User: The target, a DUF4830 domain-containing protein from Paenibacillus, is: MYEKYLLEKDLTVVKNMGEEKQYILTRDKLTHLPYMALWGVQNKDVTPYINKEITSKSYIVKNKSLASKLDLRKNDKLKATLLIVDQQIVGGYLLITNTDPAEIPAGLGFSLTGGDIEELSKKDFQTWQQDWISKYKD

The starting minibinder is: SLYFSKELIYLVNQLIQVAESIENPEIRKLGEEAIEKFVERIEKNPKLRERLKNPEVRKQVKKALIKLLKEAGKEKNIEEARKELEEVAAEVSQ

Where do they meet?

Model: The binder's first helix lies across target L33, P34 and the I104–G109 loop. Its N-terminal loop reaches target H32 and Q129, while its second helix approaches target E19, K21 and H32. All structures and binding changes here come from computation, with nothing measured.

User: Do the binder swaps S1D, E20Y and R28E weaken binding?

Model: Yes, predicted binding is far weaker. Binder E20 originally forms salt bridges with target K21 and K79, and binder R28 with target E19; S1 has no stable partner. The new design cannot be placed reliably, but removing one charge and reversing another plausibly spoils those pairings. The starting design stays the template, the best so far.

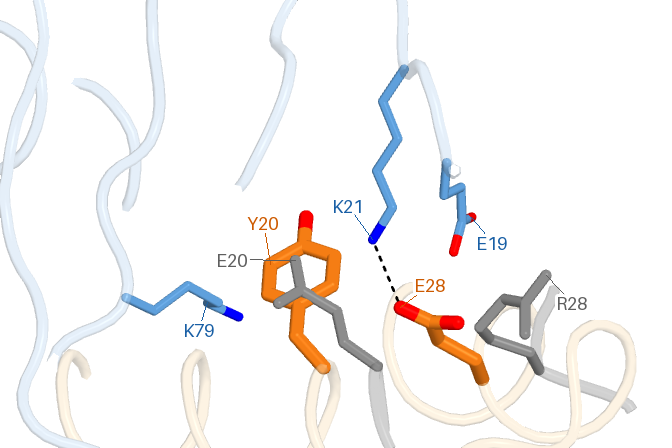
E20Y and R28E near target E19, K21 and K79, with old side chains gray, new ones orange and target residues blue. Only one of the repeated predictions is pictured each time, with dashes for its possible hydrogen bonds; the text counts only contacts that most of the models share.

User: Do K6N, V18A and E32Q improve binding, or are they a liability?

Model: They are a predicted liability. Binder position 6 trades its salt bridge with target E118 for a hydrogen bond to Q126. Position 32 loses its salt bridge with target K21, and the smaller A18 only grazes target I104. Any of these could contribute.

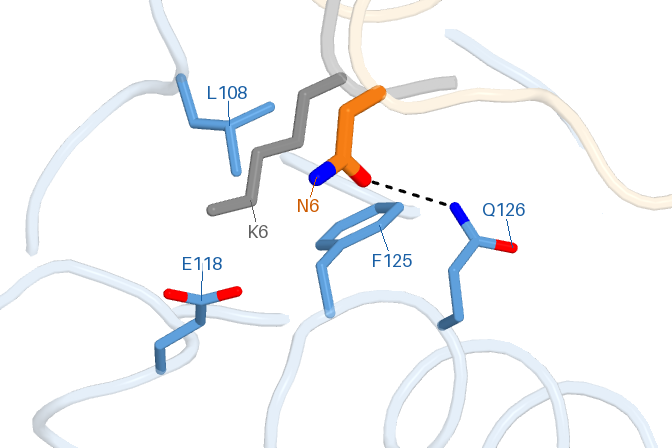
K6N with target L108, E118, F125 and Q126.

User: With I9M, Y10F and K70Y, is the binder less sticky?

Model: Yes, it is modelled as less sticky. Binder M9 and F10 keep their predecessors' partners, M9 adds target A37, and Y70 newly reaches target P101. However, binder Q17 loses hydrogen bonds to target K79 and T97, which may outweigh the extra packing.

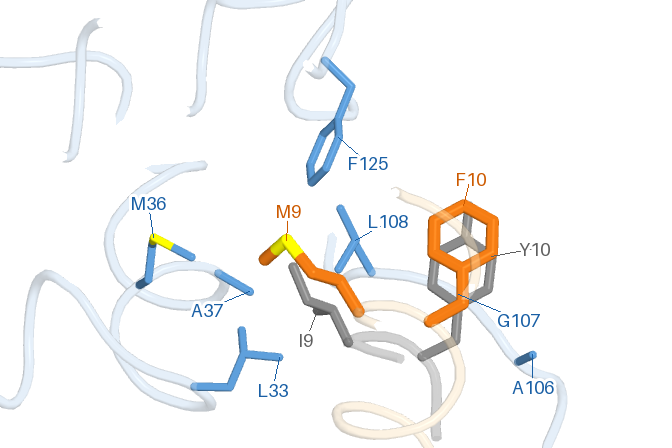
I9M and Y10F with target L33, M36, A37, A106–L108 and F125.

User: Does F4Y make it a weaker binder?

Model: No, a stronger one in the prediction, and this becomes the template. Tyrosine keeps the aromatic packing against target H32, L33 and M36 and the backbone hydrogen bond to Q129, though it stops packing against Q129. Its hydroxyl makes no evident new bond, so the contacts leave the gain unexplained.

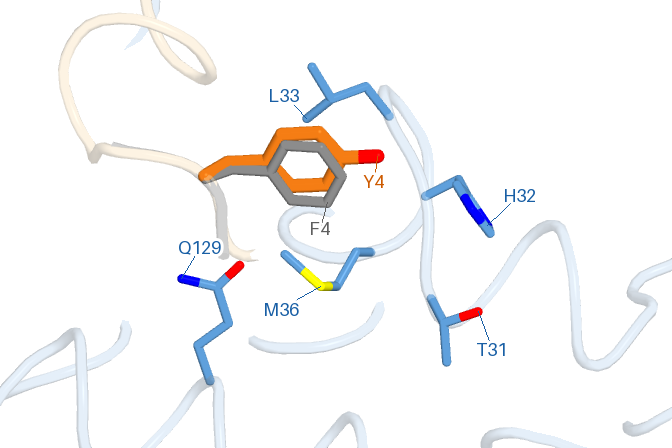
F4Y with target T31, H32, L33, M36 and Q129.

User: Is S21M a help or a liability?

Model: A large liability for predicted binding. Serine only brushes target P101 and I104, whereas methionine presses against T99 and P101. Meanwhile, binder V18 loses its packing on target I104, and binder K62 and I66 lose contacts with target A102. The longer side chain may disturb how this template seats against that loop.

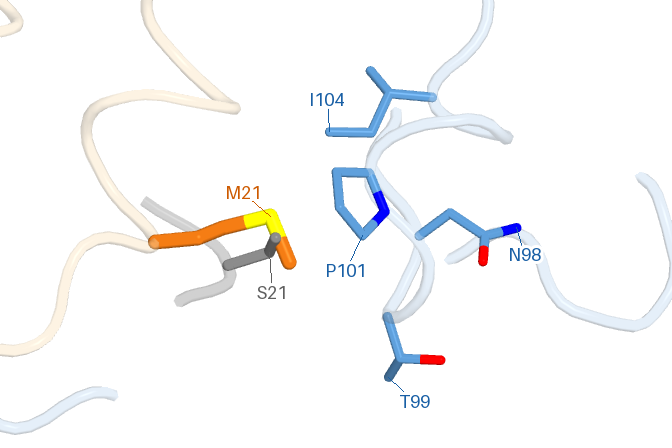
S21M with target N98, T99, P101 and I104.

User: Do Y3L, Y10K and E40Y make it less sticky?

Model: No, it is predicted to be stickier, and all three enter the template. Binder position 40, previously without a partner, now packs against target D28 and H32 and hydrogen-bonds to D28, which glutamate would tend to repel. Binder L3 keeps target I133 and makes a backbone hydrogen bond to Q129. Binder K10 still lies along target A106–L108, so a ring seems unnecessary there. No swap can be credited alone, and the gain comes despite binder V18 and K62 loosening from the target.

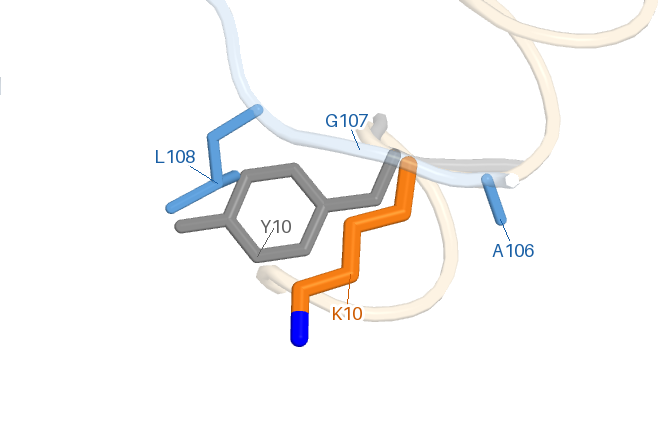
Y10K with target A106, G107 and L108.

User: Do I35V, V57K and I78P weaken binding?

Model: No, computed binding strengthens, making this the new template. None of these positions steadily touches the target before or after. Binder L3 gains packing on target Q129 and Q130 while binder L2 loses its own, so an indirect shift is possible, but the cause is unclear.

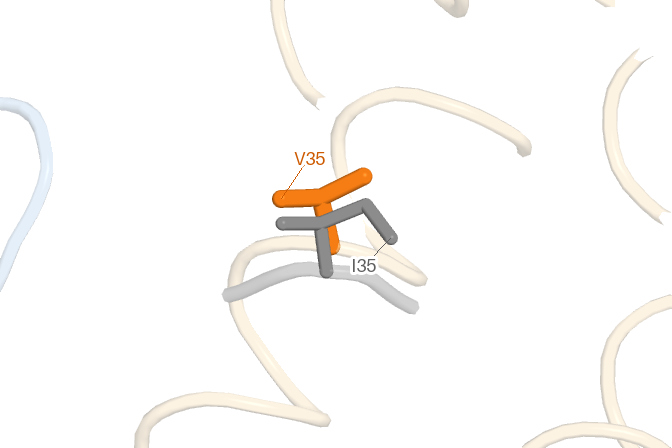
I35V, with no target residue near enough to draw.

User: Do E32Y, E36T and E43T help or hurt?

Model: They hurt predicted binding. Binder position 32 leaves target K21, and position 36 loses both its salt bridge with target K29 and its hydrogen bond to Y35. Binder T43 still touches target H32, but without the hydrogen bond. Glutamate's reach and charge appear to suit this edge.

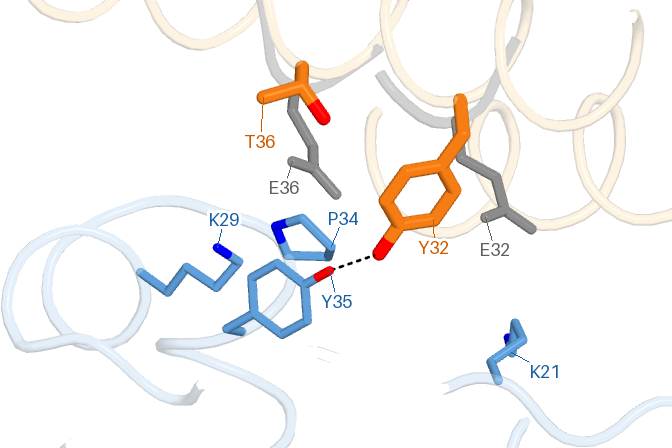
E36T and E32Y with target K21, K29, P34 and Y35.

User: With Y4D, V18I and E32L, is it less sticky?

Model: Yes, far less in the prediction. Binder position 4 loses its hold on target H32, L33, M36 and Q129, and position 32 leaves target K21. Binder I18 packs against target I104 without rescuing the design. A short, charged aspartate is probably a poor substitute for a ring on that largely nonpolar patch.

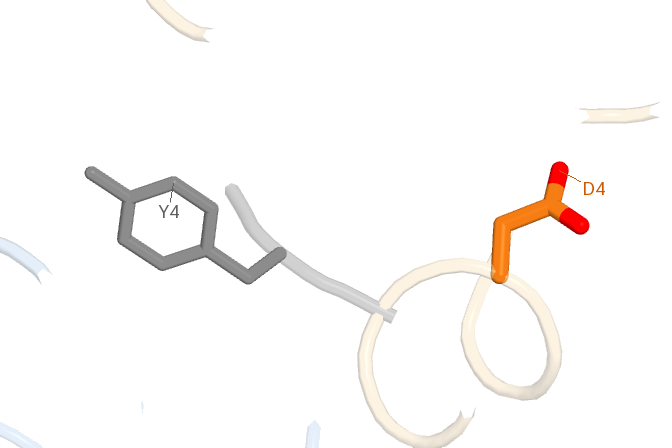
Y4D, with the old binder laid onto the new pose and no target residue near enough to draw.

User: Do L2V, S21M and V39R make a weaker binder?

Model: Yes, predicted binding falls sharply. Binder position 2 remains peripheral, and M21 adds target T99 to its P101 contact. Binder R39 hydrogen-bonds to the backbone of target L33 but loses valine's packing on H32, while binder V12 leaves target P34. Arginine may crowd this patch, though it is not tested alone.

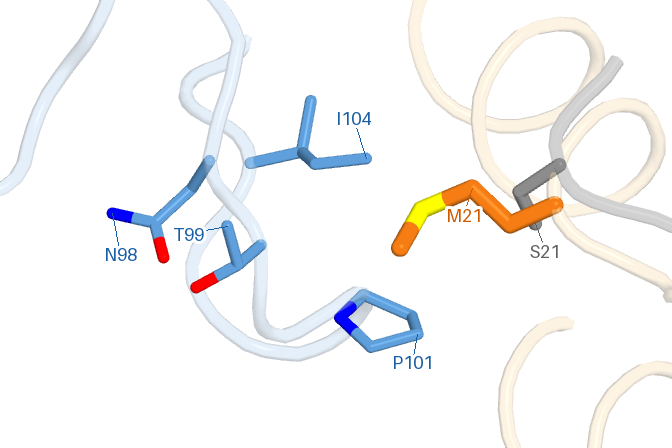
S21M with target N98, T99, P101 and I104.

User: Are L2H, Y4V and K6I an improvement or a liability?

Model: A liability, as modelled. Binder V4 keeps target L33 and the backbone bond to Q129 and gains F125, but loses H32 and M36. Binder I6 still packs against target F125 but cannot form a salt bridge with E118. Position 2 stays marginal. The lost ring and charge are both plausible causes.

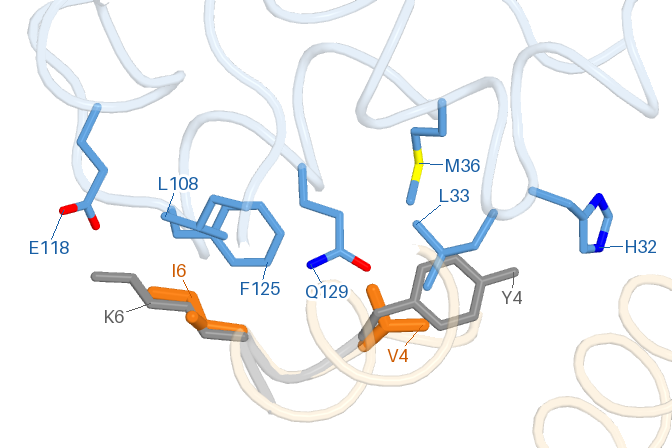
Y4V and K6I with target H32, L33, M36, L108, E118, F125 and Q129.

User: Does I16V reduce stickiness?

Model: No, predicted stickiness is about equal, so the template stays. Valine packs against target P34, which isoleucine only skims, while binder Q14 loses packing on target I104. Either branched side chain seems acceptable.

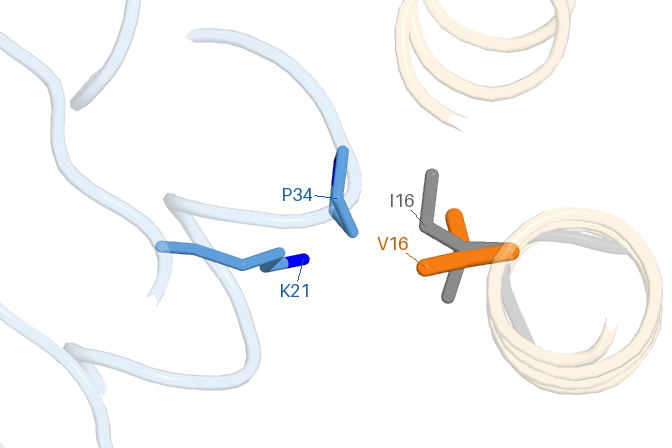
I16V with target K21 and P34.

User: Does S21M alone weaken binding on the current template?

Model: No, predicted binding is essentially unchanged. Methionine again reaches target T99 as well as P101. The binder V18 and K62 contacts it disrupted earlier are already faint or absent, which may explain the difference. A swap's effect can depend on its template.

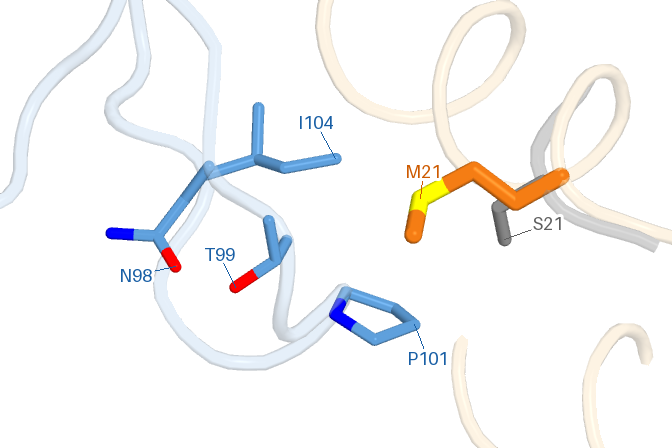
S21M with target N98, T99, P101 and I104.

User: Do V12F, V18T and E36D help or hurt?

Model: They hurt predicted binding greatly. Binder F12 keeps target L33 but loses P34, perhaps through excess bulk. Binder D36 retains the charge yet loses target K29 and Y35, suggesting that length matters too. Position 18 still only grazes target I104. The blame cannot be apportioned.

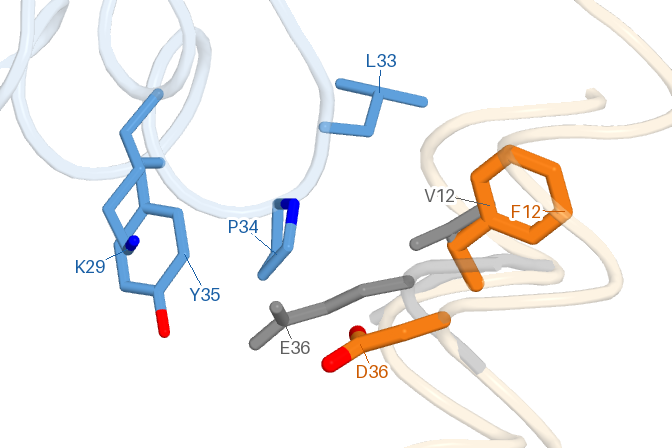
E36D and V12F with target K29, L33, P34 and Y35.

User: With I16V, S21M and K62R, is it less sticky?

Model: No, it is expected to be about as sticky. Binder V16 settles against target P34 and M21 adds target T99, as each does alone. Neither lysine nor arginine at binder position 62 holds a steady target contact here.

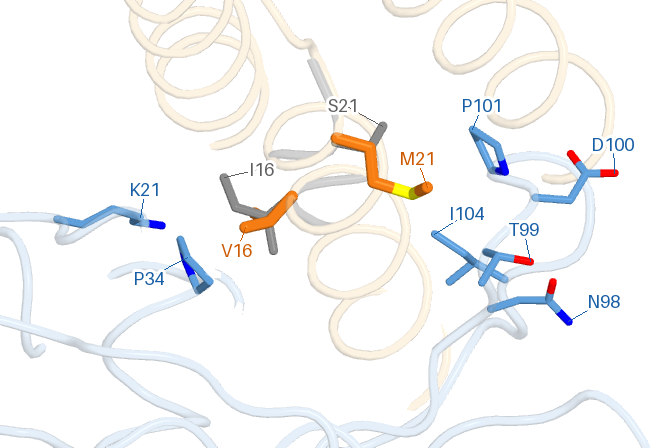
S21M and I16V with target K21, P34, N98–P101 and I104.

User: Do S21M, A64I and L69I weaken binding?

Model: No, computed binding hardly changes. Binder M21 again adds target T99 with no evident benefit, and positions 64 and 69 make no lasting target contact before or after.

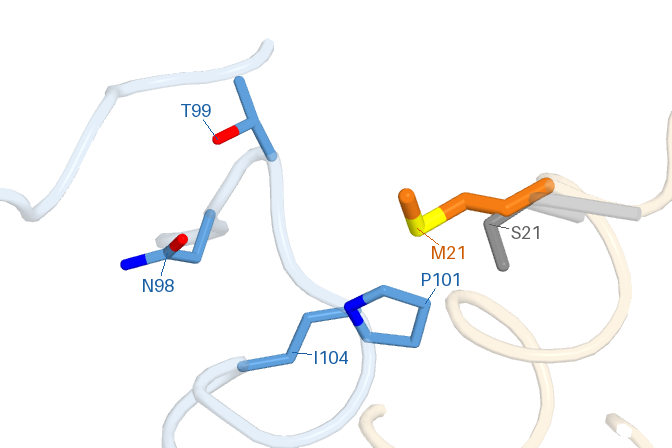
S21M with target N98, T99, P101 and I104.

User: Which design is best overall?

Model: The template carrying Y3L, F4Y, Y10K, I35V, E40Y, V57K and I78P. It has a confidently modelled interface and far better predicted binding than the start. Its sequence is: SLLYSKELIKLVNQLIQVAESIENPEIRKLGEEAVEKFVYRIEKNPKLRERLKNPEKRKQVKKALIKLLKEAGKEKNPEEARKELEEVAAEVSQ

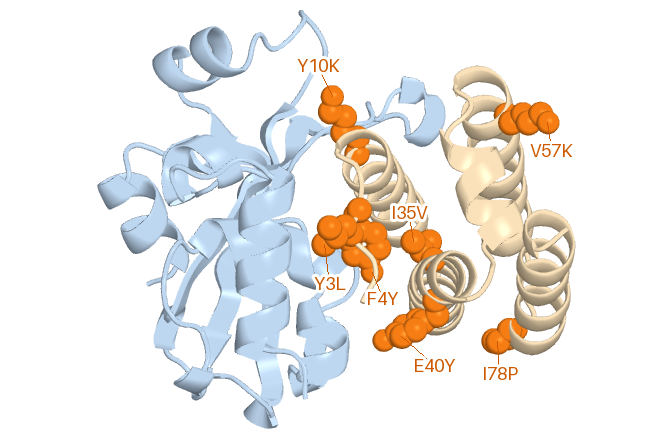
The final complex, with the target pale blue, the binder pale orange and side chains that differ from the start as orange spheres.

User: What does this target want from a binder?

Model: The predictions favor an aromatic at binder position 4, tyrosine over phenylalanine, against target H32, L33 and M36. They favor compact hydrophobic residues at binder positions 9, 12 and 39 around target L33. Binder N13, Q14 and Q17 hydrogen-bond to the target backbone, though they are never swapped.

Around that core, the favored designs match charges: binder K6 with target E118, binder E20 with target K21 and K79, binder R28 with target E19, and binder E36 with target K29. Binder Y40 and E43 add hydrogen bonds to target D28 and H32.

The predictions argue against removing those charges, shortening E36, losing the ring at position 4, or adding bulk at 12 and 39, although that evidence comes from combined swaps. Methionine at binder position 21 is neutral at best, so extra contact alone does not promise stronger predicted binding.